Nanobody substitutions against a Pristionchus fissidentatus BTB domain-containing protein

The target is a BTB domain-containing protein from Pristionchus fissidentatus, possibly a single domain of it.

Target sequence: MFYGDFQEKGKEEIELKDVSHEEFIELLYVIYPSYRPISMYTYRFIADLADRFQMKYAMDRVEEYLTRAWAVNTMQKLVVADEFRLDVLKMHCLQKYTSLKEIKALESLPEFKAFSHETKSAFCLRLLELIE

Starting nanobody, numbered sequentially along the chain: QVQLQESGGGLVQAGGSLRLSCAASAATFSDLNMGWYRQAPGKERAAAAAALRDGGIRAADSVKGRFTISRDNAKNTVYLQMNSLKPEDTAVYYCAAERDLYGFREYWGQGTQVTVSS

The two are predicted to dock like this:
């Protein structure tokens, strides 16, 4: 059962504009039994569509994929984790920073500066864990 | 900046072997995750193998057991030994590098053609 039609017409709208047919088809493959695997080329737009349509199952599949994906680097994973509040992925990524020098090197990066307060606080806690 | 140059591609018969090399110009090569990607005609570029900065070795299921990646940090070089080659391994092979903890910037070589005849 899909929760696709619980809203009044004209009061709230479900927009499909700016969504390519190919991108929407990839999202459908993630949710239906004949799955196509999420890849390094699809995870980003699947996450965007899953967030737009509030599809928790699809977002969980993105988080699961990224947690195990070796072809996607840690900073790319953190950007997704920060944007979509994927706490399991965020914690996994933070463990990859194992020295104060590694975290201090982030200070000047635009990507780090753009992180939410919650993610910057998580890095602060990681720093405290590394202080011996 | 990182610059990457592949070599060792060519034509080989099915069942044969090739060894690809990728020479990197980088100030701190040991901080890079190094990898080989391939793009077959009409397909997306896909990761084939990686030699991570922490020593981790990864390979796609399609090449596991046949391809071996290695790196020599002293020579700033990564290698891909390709054995038991199949026609479906025909692709342009790209060397790639990235700084795992800091990087939206990936660095790519120009690619080298590998053609496996049946």

All structures and outcomes here are computed predictions, plausible but unconfirmed by measurement.

1. The CDR3 substitution p.Arg99Asn is predicted to be beneficial. Neither arginine nor asparagine makes lasting contact with the target here, so the contacts do not explain the gain. Asn99 is carried into the parent sequence, the best design so far.

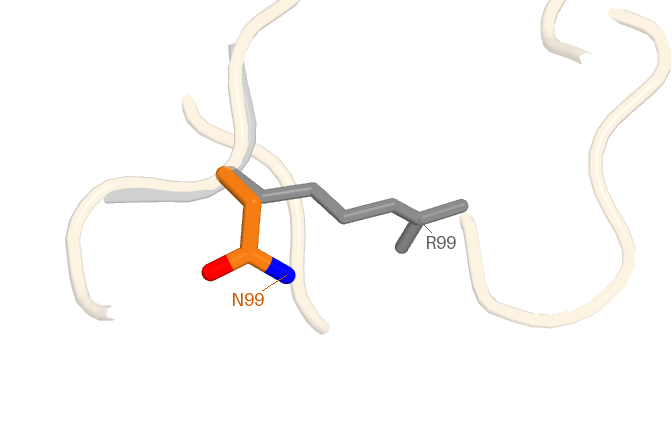
Close-up of p.Arg99Asn, with the old side chain gray and the new one orange; target residues, blue in these views, are too distant to appear here. Throughout, dashed lines are the polar contacts of just the one model drawn; some don't hold up in repeat predictions, and the text doesn't count them.

2. With p.Asp100Met and p.Leu101Tyr together in CDR3, predicted affinity decreases sharply. In the parent, Asp100 pairs its backbone with that of target Thr74 and Met75 and makes further hydrogen bonds to Thr74. Leu101 rests against target Thr74, Lys96, Tyr97 and Glu102, and its backbone hydrogen-bonds to Tyr97. The variant cannot be placed reliably on the target. Losing the carboxylate or adding a ring could each be responsible, and neither substitution is kept.

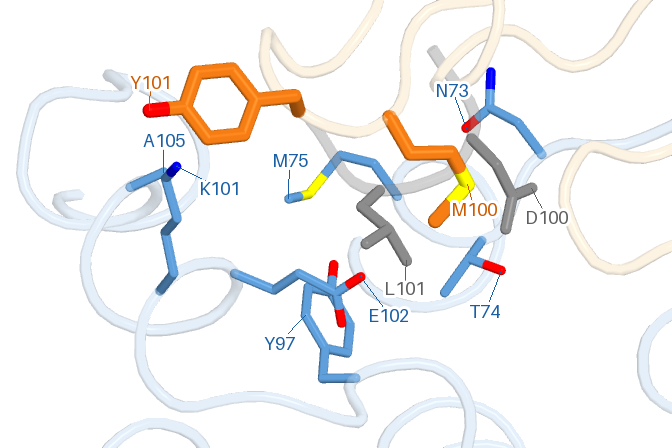
p.Asp100Met and p.Leu101Tyr laid onto the parent's pose, with target Asn73, Thr74, Met75, Tyr97 and Glu102 among the residues drawn.

3. In CDR2, p.Asp54Arg is predicted to be neutral. Asp54 only grazes target Lys96, whereas arginine packs against and hydrogen-bonds to target Thr98 and forms a salt bridge with target Glu102. The cost of desolvating and ordering a long, charged side chain may offset these additions. Asp54 stays.

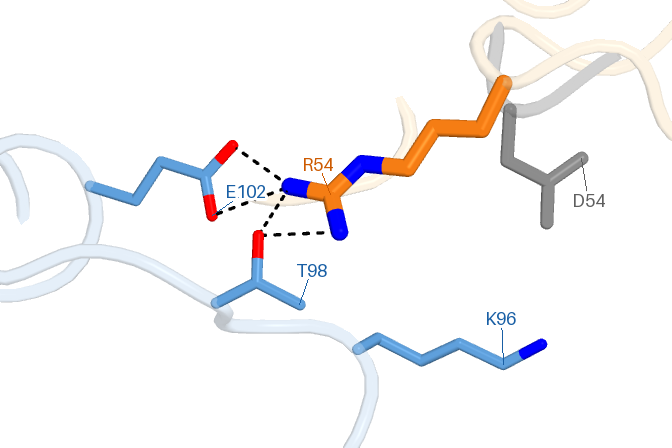
p.Asp54Arg with target Lys96, Thr98 and Glu102.

4. The CDR3 variant p.Asp100Pro is predicted to be damaging. The binding geometry becomes uncertain, so no new contacts can be assigned. Proline has neither a backbone NH nor a carboxylate, and probably cannot reproduce the bonds of Asp100 to target Thr74 and Met75. The parent sequence is unchanged.

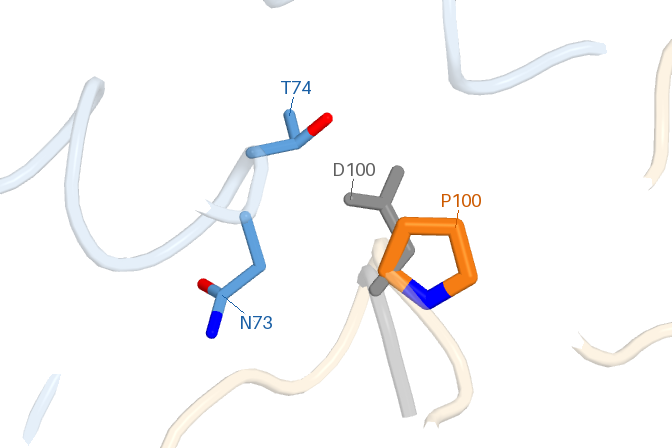
p.Asp100Pro beside target Asn73 and Thr74.

5. For p.Leu101Ile in CDR3, the computed effect is strongly unfavorable. Leucine's fit against target Thr74, Lys96, Tyr97 and Glu102 gives way to a complex with no dependable arrangement. Isoleucine branches closer to the backbone, which might disturb the loop in this parent, but the contacts cannot establish a cause. Leu101 remains.

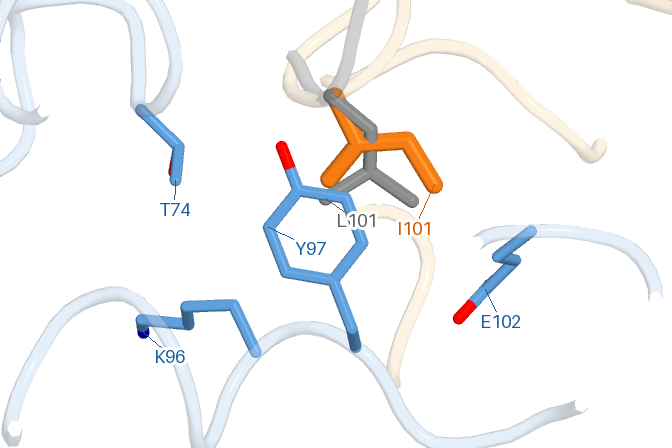
p.Leu101Ile with target Thr74, Lys96, Tyr97 and Glu102.

6. Predicted affinity decreases with p.Gly103Leu in CDR3. The glycine backbone hydrogen-bonds to target Asn73, while leucine instead packs against target Met75 and Glu111. The backbones of binder Asn99 and Asp100 now bond to Asn73, and binder Leu101 loses contact with target Thr74. This suggests that the added side chain rearranges the loop at a net cost. Gly103 is retained.

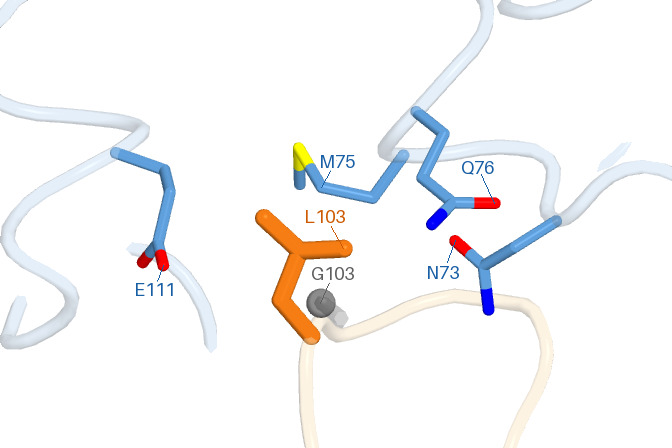
p.Gly103Leu with target Asn73, Met75, Gln76 and Glu111.

7. The CDR3 substitution p.Phe104Ile is predicted to be tolerated, with no clear gain. Phenylalanine lies against target Gln76, Val79 and Glu111, and isoleucine reaches only Gln76. The ring therefore appears dispensable when another hydrophobic side chain replaces it. The parent sequence keeps Phe104.

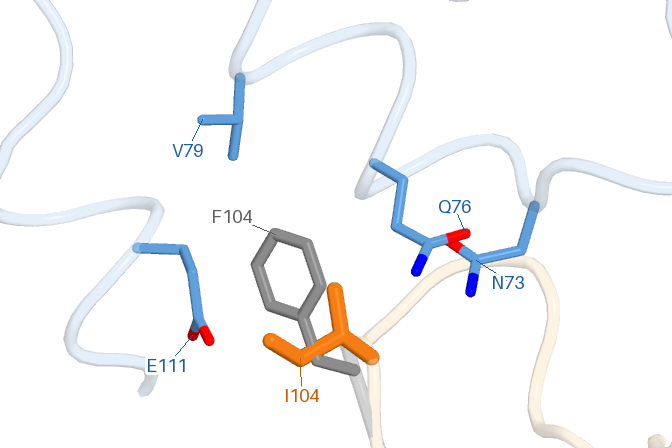
p.Phe104Ile with target Asn73, Gln76, Val79 and Glu111.

8. Introducing p.Leu101Phe into CDR3 is predicted to be highly deleterious. As with the variant containing Tyr101, no trustworthy bound structure emerges. A rigid ring may be too bulky for the space that leucine fills between target Thr74, Lys96, Tyr97 and Glu102. The substitution is dropped.

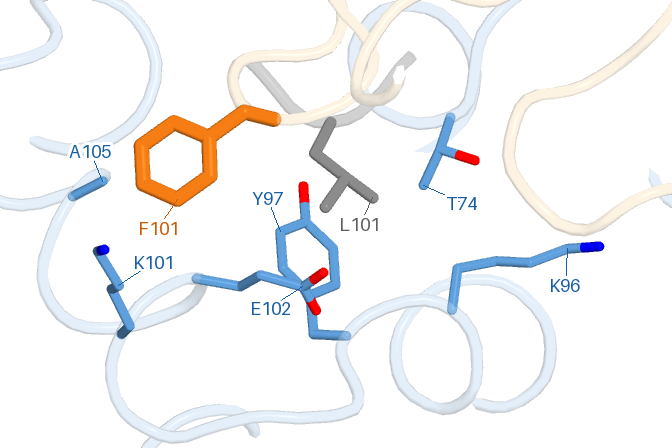
p.Leu101Phe superimposed on the parent's pose, with target Thr74, Lys96, Tyr97, Lys101, Glu102 and Ala105.

9. With p.Glu98Asp in CDR3, predicted affinity increases. The shorter acid still packs against target Asn73 but loses glutamate's hydrogen bond to it. Further along the loop, the backbone of binder Phe104 gains a bond to target Glu111, and binder Glu106 gains one to target Gln76. Meanwhile binder Asp100 loses its packing and backbone pairing with target Thr74, and binder Tyr102 loses its bond to the backbone of target Glu102. The loop may settle better overall, although this mixed exchange gives no clear explanation. Asp98 joins the parent sequence.

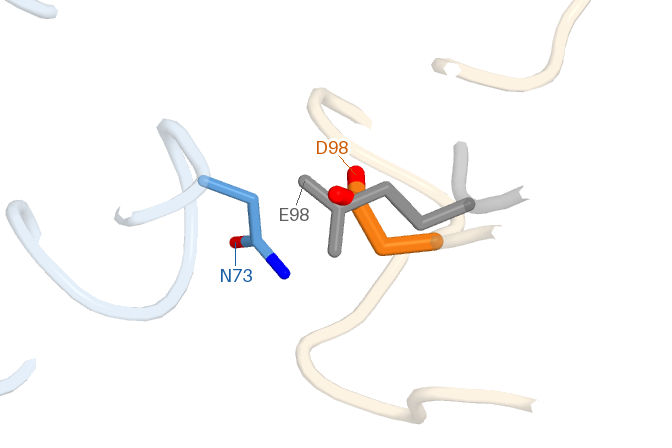
p.Glu98Asp next to target Asn73.

10. The CDR2 substitution p.Leu52Phe is computed to be unfavorable. Leucine only brushes target Trp70, while phenylalanine packs against it, and binder Asp98 and the Gly103 backbone gain hydrogen bonds to target Asn73. These added contacts do not account for the decline. Leu52 stays.

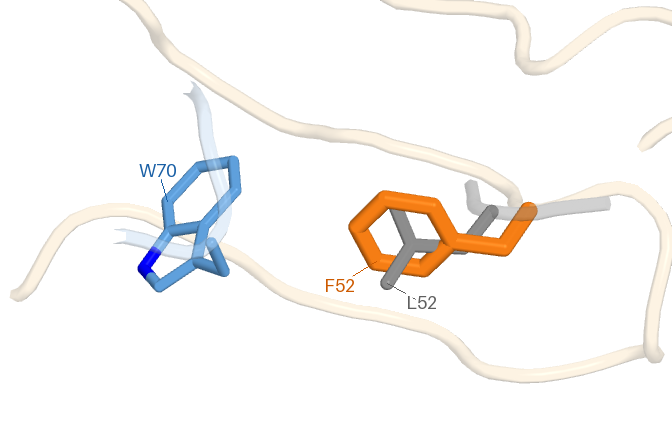
p.Leu52Phe next to target Trp70.

11. Combining p.Ala50Lys in CDR2 with p.Phe104Leu in CDR3 is predicted to be advantageous. Like alanine, Lys50 packs against target Trp70, but it also hydrogen-bonds to the backbone of target Trp70 and Ala71, whose carbonyl oxygens are natural partners for an amino group. Leu104 preserves phenylalanine's packing against target Met75, Gln76, Val79 and Glu111 and the backbone bond to Glu111, while losing that to Gln76. The lysine bonds are a plausible source of the gain, but the effects cannot be separated. Both substitutions are carried forward.

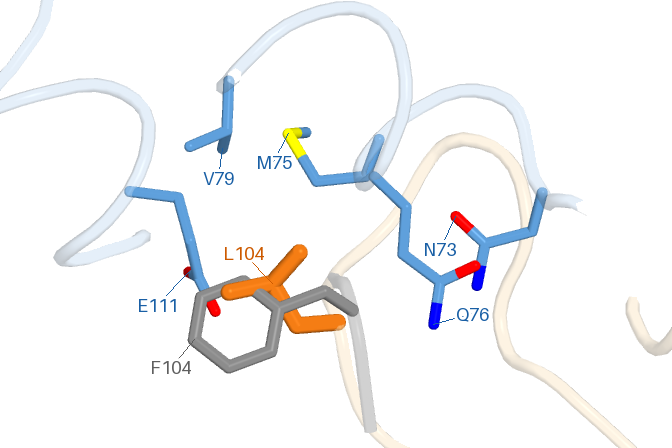
p.Phe104Leu with target Asn73, Met75, Gln76, Val79 and Glu111.

12. Reversing the charge in CDR2 with p.Lys50Glu is predicted to be deleterious. Glutamate still packs against target Trp70, but a carboxylate cannot donate hydrogen bonds, and those to the Trp70 and Ala71 backbone disappear. Binder Leu104 also loses its packing on target Val79 and its bond to target Glu111. New contacts from binder Asp98 and Tyr102 apparently do not compensate. The result suggests that position 50 benefits from a donor, and Lys50 is retained.

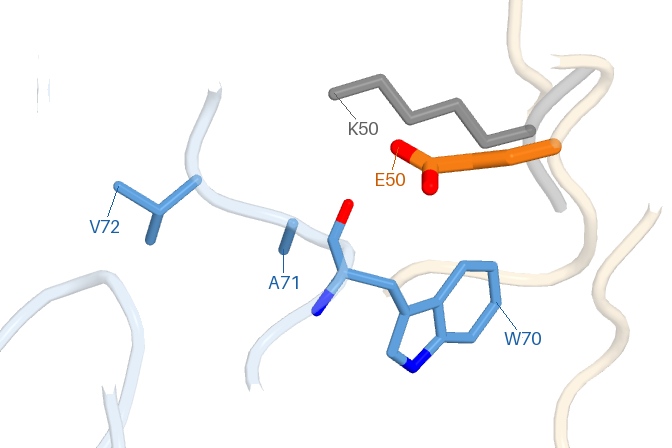
p.Lys50Glu with target Trp70, Ala71 and Val72.

13. The CDR3 variant p.Tyr102Ile is predicted to be damaging. Tyrosine lies along a target helix at Glu102 and Ala105, whereas isoleucine touches only Ala105. Binder Lys50 loses its bond to the backbone of target Trp70, though binder Gly103 regains its backbone bond to target Asn73. The smaller side chain probably covers too little of the helix. Tyr102 remains.

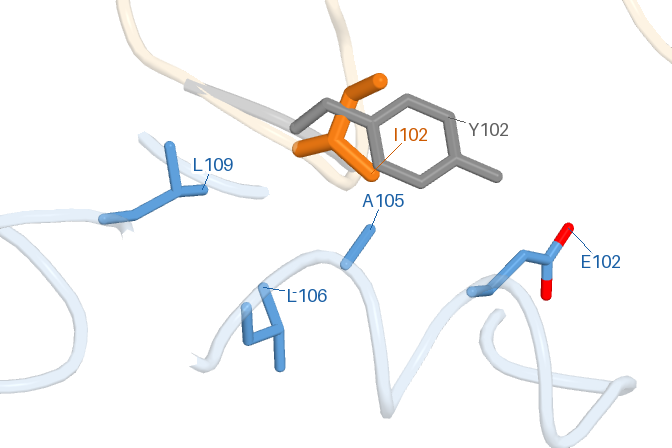
p.Tyr102Ile with target Glu102, Ala105, Leu106 and Leu109.

14. Applied to the current parent sequence, p.Leu101Ile is predicted to be neutral. Isoleucine keeps the packing against target Thr74, Tyr97 and Glu102 and the backbone bond to Tyr97, but no longer meets target Lys96. The bonds from binder Lys50 to target Trp70 and from binder Glu106 to target Gln76 also lapse. This substitution had a severe predicted cost in variant 5, so the binder's since-acquired Asp98, Lys50 and Leu104 may together make the interface more forgiving. Leu101 is kept.

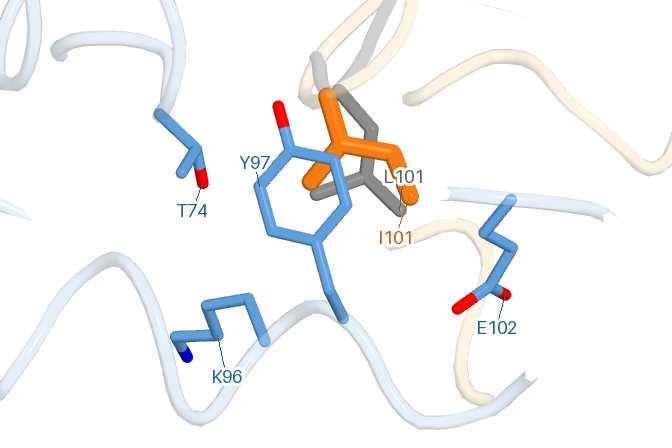
p.Leu101Ile in the updated parent, with target Thr74, Lys96, Tyr97 and Glu102.

15. In CDR2, p.Arg53Phe is computed to be favorable. Arginine forms a salt bridge with target Glu102 and a hydrogen bond to the backbone of target Lys96, while phenylalanine makes only glancing contact with either. Binder Asp98 gains a hydrogen bond to target Asn73, and binder Asp100 recovers its packing and backbone pairing with target Thr74, although binder Leu104 loses its bond to target Glu111. The benefit may therefore be indirect, arising from better seating of CDR3. Phe53 is adopted.

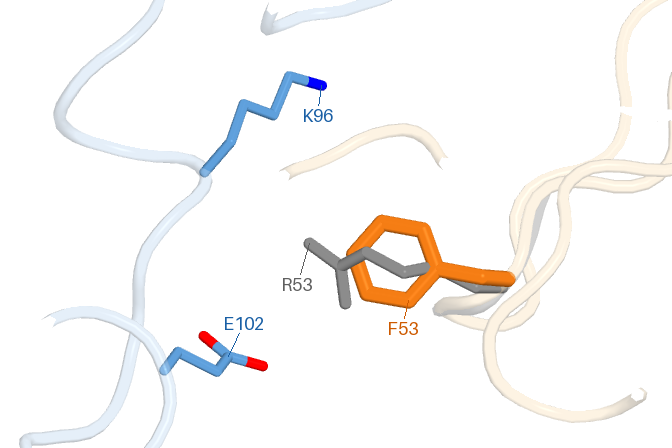
p.Arg53Phe with target Lys96 and Glu102.

The best design carries p.Ala50Lys, p.Arg53Phe, p.Glu98Asp, p.Arg99Asn and p.Phe104Leu. It is predicted to bind far better than the starting nanobody, with a confidently modelled interface.

Final sequence: QVQLQESGGGLVQAGGSLRLSCAASAATFSDLNMGWYRQAPGKERAAAAKALFDGGIRAADSVKGRFTISRDNAKNTVYLQMNSLKPEDTAVYYCAADNDLYGLREYWGQGTQVTVSS

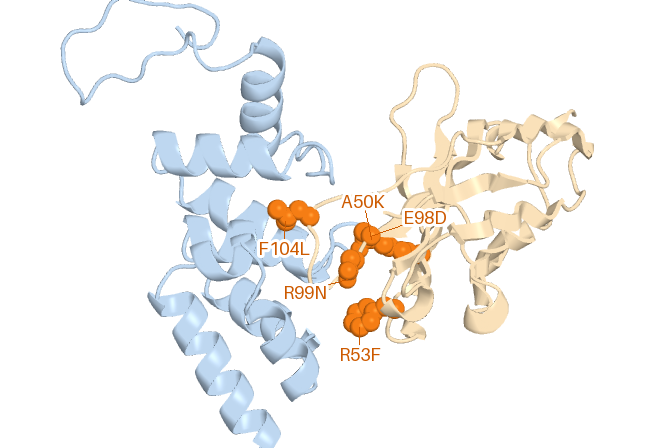
The final complex, with the target pale blue, the binder pale orange and the side chains that differ from the start shown as orange spheres.

For this target, the predictions favor a binder whose CDR3 follows the target's Asn73 to Gln76 stretch and reaches the helix bearing Glu102. The preferred binder residues are a short acid at 98 beside target Asn73, aspartate at 100 for bonding to target Thr74, leucine at 101 against target Tyr97, glycine at 103, and tyrosine at 102 along target Glu102, Ala105, Leu106 and Leu109. Position 104 accepts several hydrophobic side chains near target Gln76, to which binder Glu106 hydrogen-bonds. Asparagine is preferred to arginine at 99, without an evident contact.

Outside CDR3, the predictions favor lysine at binder position 50, donating hydrogen bonds to the backbone of target Trp70 and Ala71, and phenylalanine over arginine at 53. Binder Ala47 and Arg58 also pack against target Trp70, while binder Tyr37, Glu44 and Arg45 engage target Met40 and Tyr41, though these framework and flanking positions are untested.

The predictions argue against proline at 100, aromatic rings at 101, leucine at 103, isoleucine at 102, glutamate at 50 and phenylalanine at 52. Isoleucine at 101 is a risk that depends on the surrounding sequence. Salt bridges to target Glu102 from position 53 or 54 bring no predicted advantage, so extra contacts alone are a poor guide.